Interviewer: The starting design is a nanobody against a PilZ domain-containing protein from a Planctomycetota bacterium.

The target sequence is: MGADKRRYRRLDTDLEARVKSLAEPGSEPMDVRITNLGPEGAFLRAEELLPVQTQIALDFRIDSYPKEINVIAKVLWLKKTENQRGMGCQFVHIPLFEKNIIIDYILRRYAEHQARMGS

The nanobody sequence is: EVQLVESGGGLVQPGGSLRLSCAASGRGVSRMRMGWFRQAPGKGRELVASIDKDDGGTYYPDSVEGRFTISRDNAKRMVYLQMNSLRAEDTAVYYCAAERVRKNPPSVTYWGQGTQVTVSS

In silico complex, binder last:
């Protein structure tokens, strides 16, 4: 893949998502919010935080794609500040098509923000 | 095990149309998501269309929405890309791709060899 597609920024978002720890078979999924999304990872706002290095199933939707996006991610770091509690995650397994759909979504939303800000 | 062979590329004038075909063979290919990517010189590959295994879902980026249509015929093991209202910026090598989506282990992607589309006046 070309290097210029790797330079896009992470997008500030507010997307509903569900998380399930892969370290605890049979655990219940929990509802979280994706507040920052990139093609390689996301920040998840959540009251309940999973330990660093936990692998998770992350399921969410974006408005340009009618199917649920399913990725495997790893928790890399935690933010425990009130009003900003969450987990920074890196995608470990993301299908080719979903990764490219996320890239396209980010680029479209960035273009929309630029148009509102100054075009 | 999965093999994809594209055809239908060529030289066309702006505003013209082309239909690309992808012949797919191999075990389980009818249960895979299929799609088309393109790569212009000096650029990375970009997705231009995808279609789910059940014909229920298609996806197009804004750059081709309304101009390109993907379809599949599982009985013939074919995937098609109808390209209308072609523009110079559509010039690229077009690749057929197939992917079996998994959460663990990672999905496997198969690629064709590509077919050249050139839009030039």

How does it sit?

Designer: Nothing here is measured; every structure and outcome comes from a model's predictions. Numbering is sequential along each chain, with no antibody scheme.

The binder's framework residues Phe37, Leu47 and Trp111 cover a target helix bearing Leu96, Phe97 and Asn100. In CDR3, Glu99 hydrogen-bonds to the backbone of the target's Leu96 and Phe97. In CDR1, Arg33 pairs with the target's Glu98. In CDR2, Asp52 and Asp54 form salt bridges with the target's Lys67, while Tyr59 spans a target loop and the helix.

Interviewer: Take the binder mutations in turn, each against the best design so far, the parent. What about glycine 35 to methionine, aspartate 54 to glutamate and valine 101 to proline together?

Designer: That variant is predicted to bind much more weakly. In the parent, these residues respectively graze the target's Phe97, pair with its Lys67 and rest on its Pro95. The variant has no reliable placement, and the three effects can't be separated.

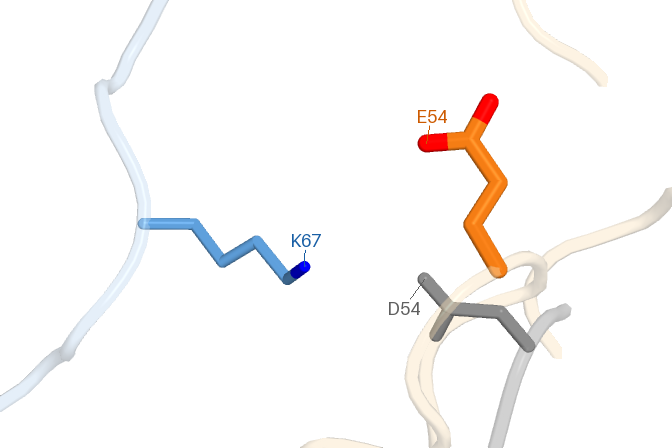
Aspartate 54 to glutamate near the target's Lys67, overlaid on the parent's pose, with the old side chain gray, the new orange and target residues blue. Only one of the repeated predictions is pictured each time, with dashes for its possible hydrogen bonds; the text goes by what most predictions agree on, which may be fewer bonds.

Interviewer: And arginine 33 to glutamate?

Designer: The prediction is weaker binding. Glutamate still touches the target's Phe97 and gains a salt bridge to Lys67, but it faces Glu98, the arginine's former partner, with a like charge. That repulsion probably contributes. The binder's Tyr59 also loses its hydrogen bond to the target's Asp104.

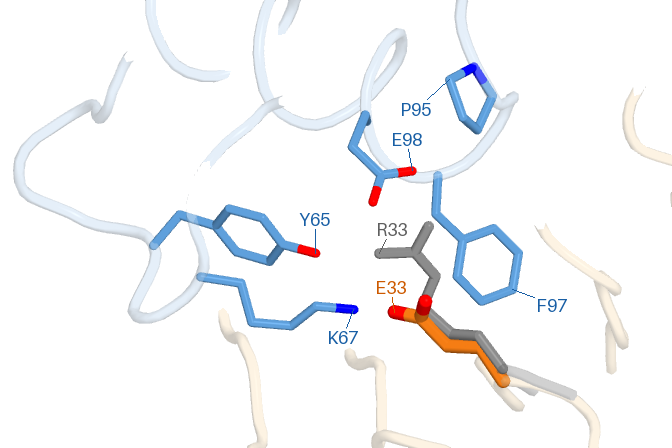
Arginine 33 to glutamate, with the target's Lys67, Phe97 and Glu98.

Interviewer: What does tyrosine 59 to valine do?

Designer: It is predicted to bind far more weakly. Tyrosine lies against the target's Ser64, Tyr65 and Ile101 and hydrogen-bonds to Asp104. Valine is presumably too short to span that surface, and the model finds no convincing pose.

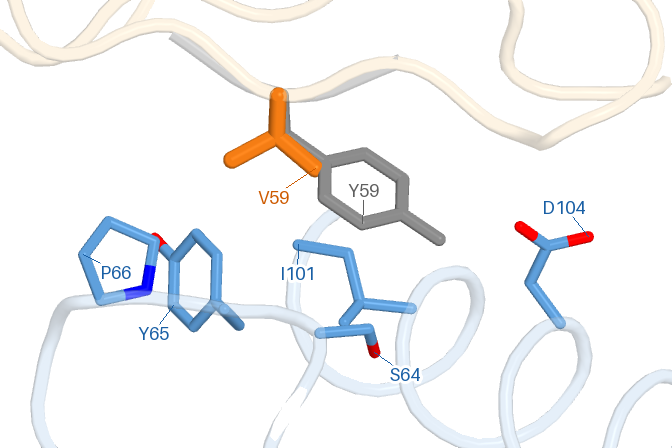
Tyrosine 59 to valine on the parent's pose, near the target's Tyr65, Ile101 and Asp104.

Interviewer: And tyrosine 59 to isoleucine?

Designer: Much weaker binding is predicted again, with no dependable pose. An extra carbon apparently can't replace the ring's broad face and the hydroxyl at its tip.

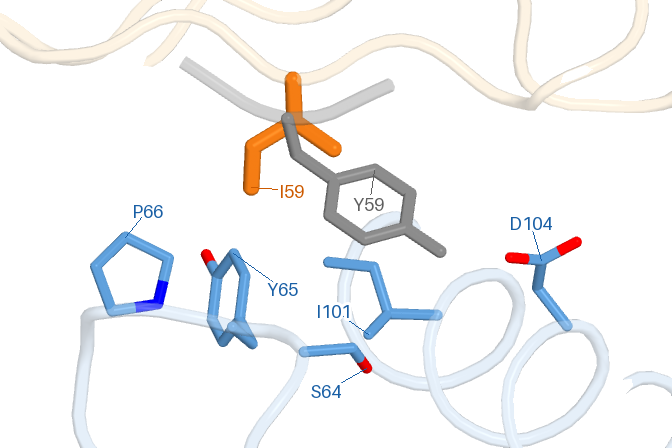
Tyrosine 59 to isoleucine, with the target's Tyr65, Ile101 and Asp104.

Interviewer: How about serine 107 to glycine, in CDR3?

Designer: This one is predicted to bind more weakly. Serine only brushes the target's Pro95, but with glycine that contact goes, as does the binder's Val101 packing on the same proline. A more flexible loop may be responsible.

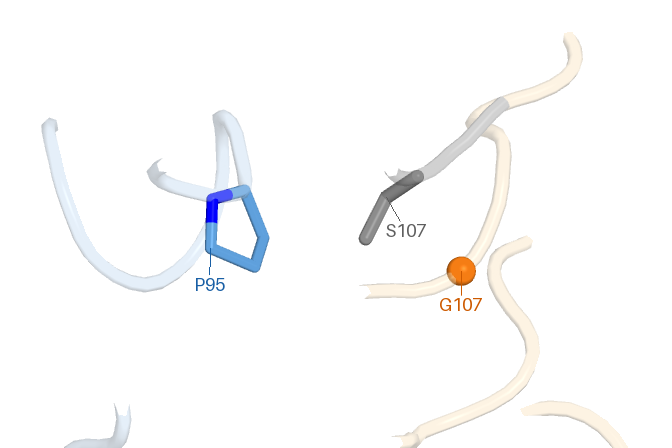
Serine 107 to glycine, beside the target's Pro95.

Interviewer: What happens with glutamate 99 to valine?

Designer: Predicted binding is far weaker, and the placement becomes uncertain. Glutamate packs along the target's Pro95, Leu96 and Phe97 and accepts hydrogen bonds from the backbone where the helix begins. Exposed amides at a helix start suit a carboxylate, which probably outweighs the like charge of the target's nearby Glu98. Valine's side chain can't make those bonds.

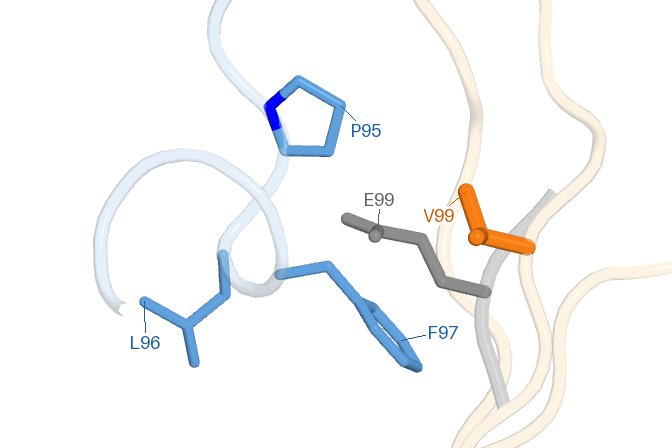
Glutamate 99 to valine, with the target's Pro95, Leu96 and Phe97.

Interviewer: And arginine 33 to asparagine?

Designer: It is predicted to bind about as tightly as the parent, which stays. Asparagine keeps contact with the target's Phe97 and gives up the salt bridge to Glu98, so that bridge looks dispensable.

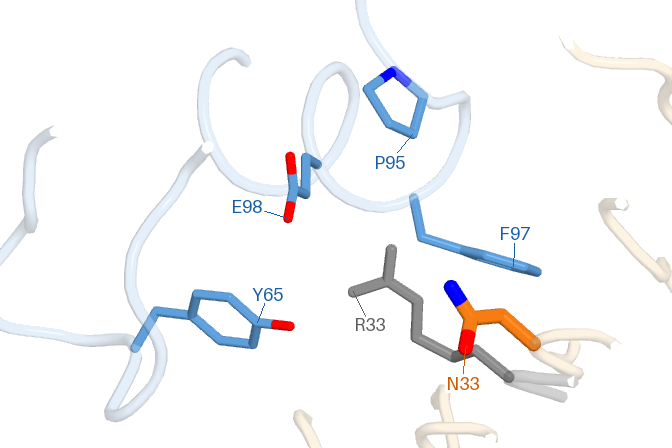
Arginine 33 to asparagine, near the target's Phe97 and Glu98.

Interviewer: What about arginine 33 to glutamine?

Designer: The variant is predicted to bind more tightly and becomes the parent. Glutamine also meets the target's Phe97 without the salt bridge, and elsewhere the binder's Ser107 gains a backbone hydrogen bond to the target's His93. A neutral amide seems to suit this spot between opposite charges, though the local contacts don't explain its edge over asparagine.

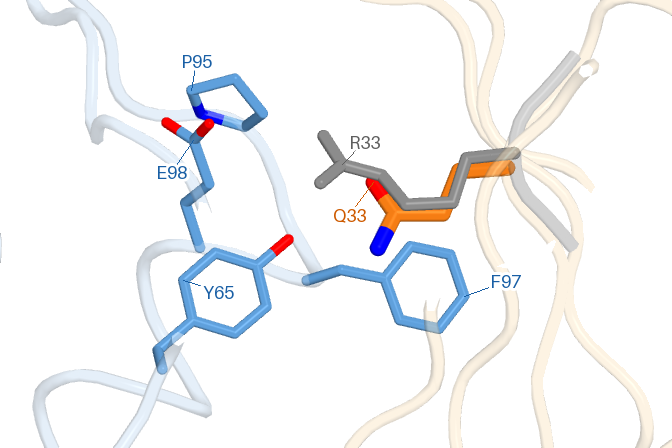
Arginine 33 to glutamine, near the target's Phe97 and Glu98.

Interviewer: Suppose we combine aspartate 55 to serine, tyrosine 59 to leucine and serine 107 to asparagine?

Designer: Together they are predicted to bind more weakly. Position 55 loses a salt bridge to the target's Lys67, and 107 its hydrogen bonds to His93. Leucine still reaches the target's Tyr65 and Ile101, trading Ser64 for Asp104. New bonds from the binder's Tyr60 and Glu65 to the target's Arg108 apparently don't compensate.

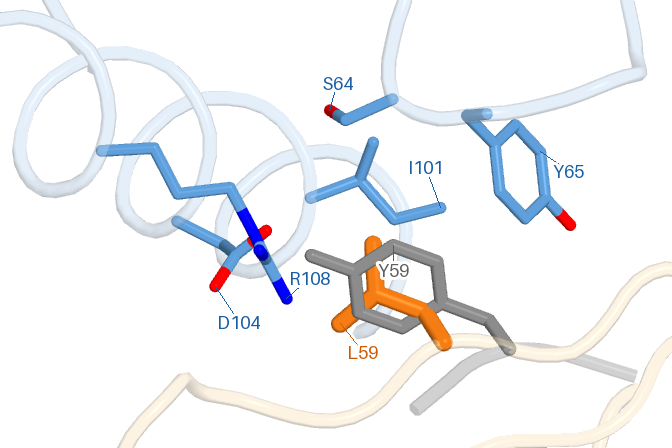
Tyrosine 59 to leucine, with the target's Tyr65, Ile101, Asp104 and Arg108.

Interviewer: And glycine 35 to phenylalanine, tyrosine 59 to asparagine and glutamate 99 to alanine?

Designer: Far weaker binding is expected, with no trustworthy pose. The variant adds bulk beside the target's Phe97, removes the ring against its Tyr65 and Ile101, and drops the carboxylate at the helix start. Any of these could matter.

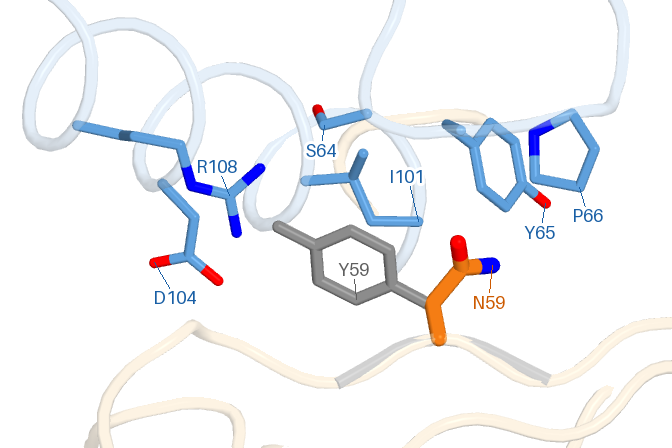
Tyrosine 59 to asparagine on the parent's pose, near the target's Tyr65 and Ile101.

Interviewer: What does glycine 35 to leucine do alone?

Designer: It is predicted to bind much more weakly, and no clear pose emerges. Glycine's faint contact with the target's Phe97 might suggest a gap to fill, but the ring may need that space itself.

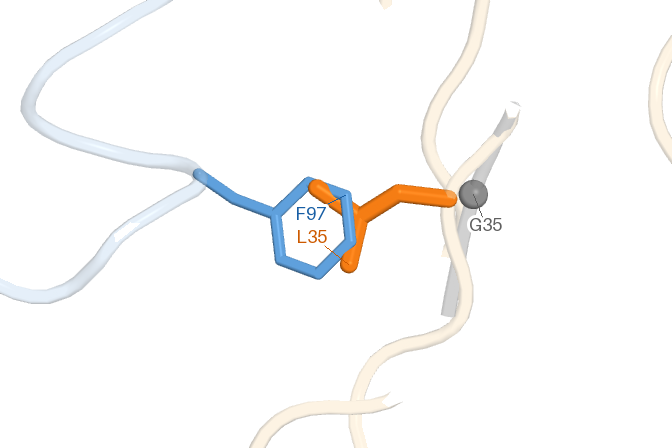
Glycine 35 to leucine on the parent's pose, beside the target's Phe97.

Interviewer: How about methionine 34 to tyrosine, glycine 35 to arginine and alanine 97 to serine?

Designer: The model predicts far weaker binding. All three original residues lightly touch the target's Phe97, and the variant docks differently. Tyrosine has no lasting contact and serine skims the target's Tyr8. Arginine hydrogen-bonds to the target's Asn100 and packs on Ile103, but lies near the like-charged Lys99. Crowding may have displaced the binder.

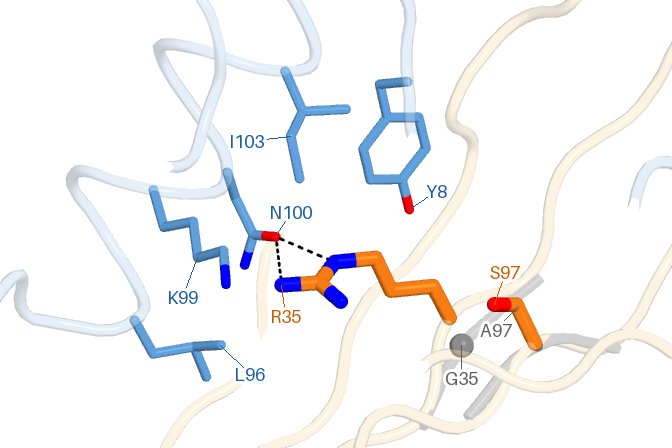
Glycine 35 to arginine and alanine 97 to serine, with the parent overlaid on the new pose near the target's Tyr8, Lys99, Asn100 and Ile103.

Interviewer: And serine 107 to lysine?

Designer: Binding is predicted to be much weaker. Lysine exchanges serine's hydrogen bonds with the target's His93 for one to the Ile94 backbone. The binder's Glu99 also loses its bond to the target's Phe97, and Thr109 leaves Leu96, suggesting that the long side chain unseats CDR3.

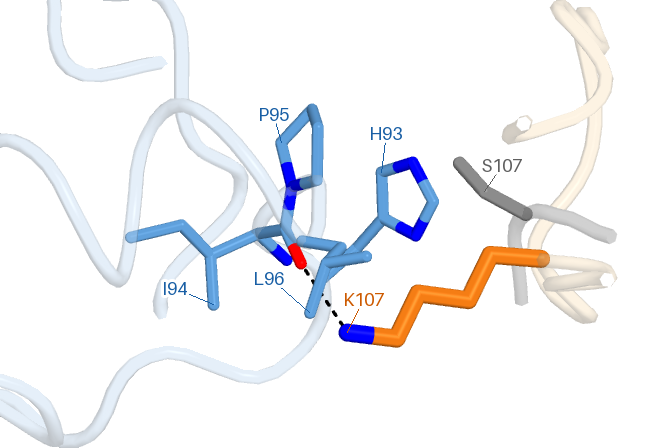
Serine 107 to lysine, with the target's His93, Ile94 and Leu96.

Interviewer: What about glycine 35 to serine?

Designer: It too is predicted to bind far more weakly, without a settled pose. Even a small side chain is costly here, so either space beside the target's Phe97 is very tight or the binder needs glycine's backbone freedom.

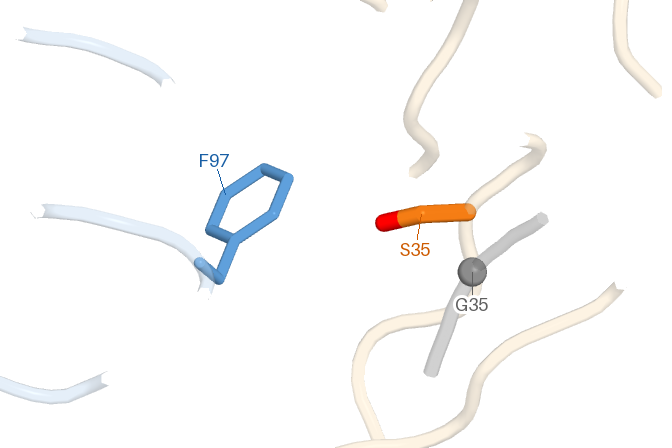
Glycine 35 to serine, beside the target's Phe97.

Interviewer: And glycine 57 to isoleucine, proline 105 to tyrosine and proline 106 to glycine?

Designer: This variant is predicted to bind more tightly, so all three carry forward. Where glycine made no stable contact, isoleucine lies against the target's Pro66 and Lys67, whose ring and hydrocarbon stem suit a nonpolar partner. Position 105 trades packing on the target's His93 for a light touch on Ile72, and 106 grazes both. The binder's Asn104 reaches the target's Leu22, while its Asp62 leaves Arg108. Either loop could supply the gain.

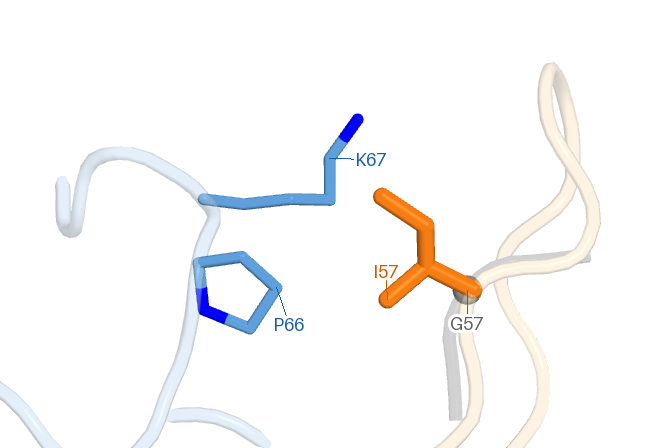
Glycine 57 to isoleucine, with the target's Pro66 and Lys67.

Interviewer: What of serine 50 to valine, aspartate 55 to valine and isoleucine 57 to alanine?

Designer: The combination is predicted to bind much more weakly. Position 50 still meets the target's Phe97, but 55 loses its salt bridge to Lys67 and alanine hardly reaches Pro66. The binder's Lys53 now sits near that target lysine, and its Ser107 lets go of the target's His93. The cost is plausibly shared.

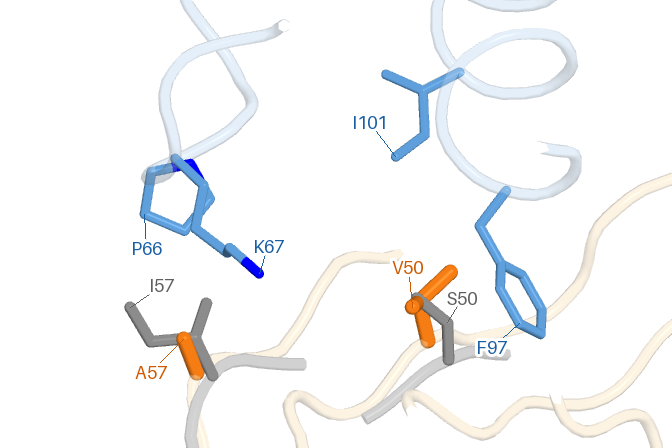
Isoleucine 57 to alanine and serine 50 to valine, with the target's Pro66, Lys67 and Phe97.

Interviewer: And serine 50 to alanine, aspartate 52 to glycine and serine 107 to arginine?

Designer: Weaker binding is predicted. Alanine keeps contact with the target's Phe97, while glycine forfeits a salt bridge to Lys67. Arginine swaps the target's His93 for the Ile94 backbone and Pro95. As with lysine there, the binder's Glu99 loses its bond to the target's Phe97, and its Asn104 also leaves Leu22. Arginine is a suspect, but isn't isolated.

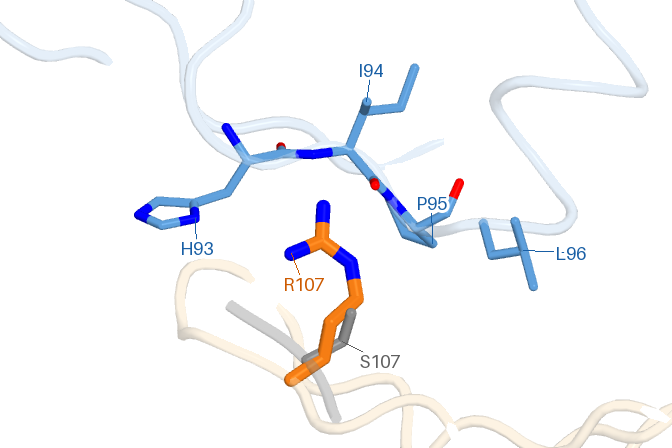
Serine 107 to arginine, with the target's His93, Ile94 and Pro95.

Interviewer: What about glutamine 33 to lysine, isoleucine 57 to proline and tyrosine 59 to glutamate?

Designer: That variant is predicted to bind far more weakly and has no credible pose. It alters residues that meet the target's Phe97, Pro66 and Tyr65. Proline may distort CDR2, and glutamate could repel the target's Asp104, tyrosine's hydrogen-bond partner.

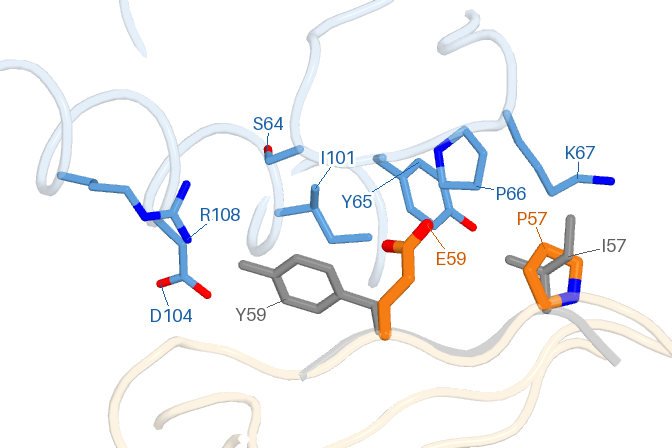
Tyrosine 59 to glutamate and isoleucine 57 to proline on the parent's pose, near the target's Tyr65, Pro66 and Asp104.

Interviewer: And aspartate 52 to serine?

Designer: Predicted binding is essentially unchanged, and the parent stays. Serine touches the target's Lys67 without a salt bridge, perhaps tolerated because the binder's Asp55 still offers a negative charge.

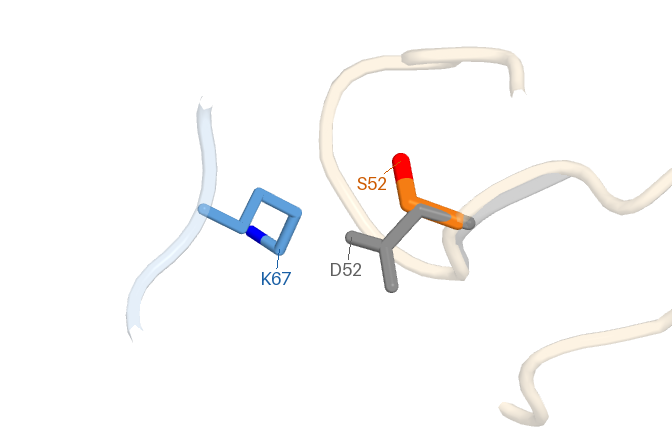
Aspartate 52 to serine, beside the target's Lys67.

Interviewer: Which design comes out best?

Designer: The one with arginine 33 to glutamine, glycine 57 to isoleucine, proline 105 to tyrosine and proline 106 to glycine. It is predicted to bind much more tightly than the start, with a confidently modelled interface.

Its sequence is: EVQLVESGGGLVQPGGSLRLSCAASGRGVSRMQMGWFRQAPGKGRELVASIDKDDGITYYPDSVEGRFTISRDNAKRMVYLQMNSLRAEDTAVYYCAAERVRKNYGSVTYWGQGTQVTVSS

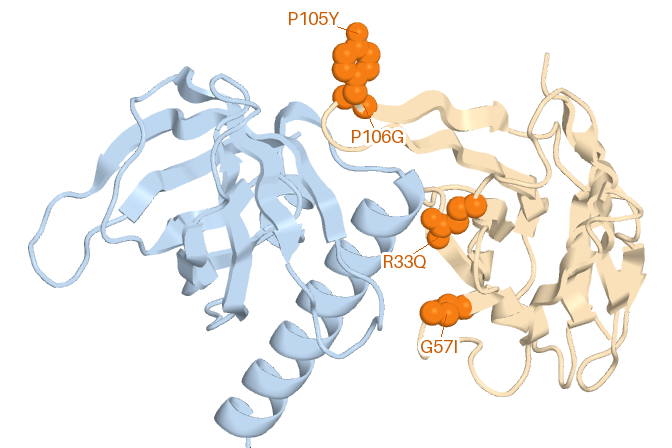
The final complex, with the target pale blue, the binder pale orange and the mutated side chains as orange spheres.

Interviewer: So what does this target want from a binder?

Designer: The predictions favor covering the target's Leu96 and Phe97 with nonpolar framework residues, as Phe37, Leu47 and Trp111 do. On the binder, they favor glutamate at 99 for the helix start, glycine at 35, tyrosine at 59, neutral glutamine at 33 and a small serine at 107 for the target's His93. Isoleucine at 57 is favored only as tested, alongside Tyr105 and Gly106. An acidic partner for the target's Lys67 looks useful, though the charge at binder position 52 can be spared.

They disfavor any side chain tried at binder position 35, a negative charge at 33, aliphatic replacements at 59, valine at 99, and glycine or a long basic residue at 107.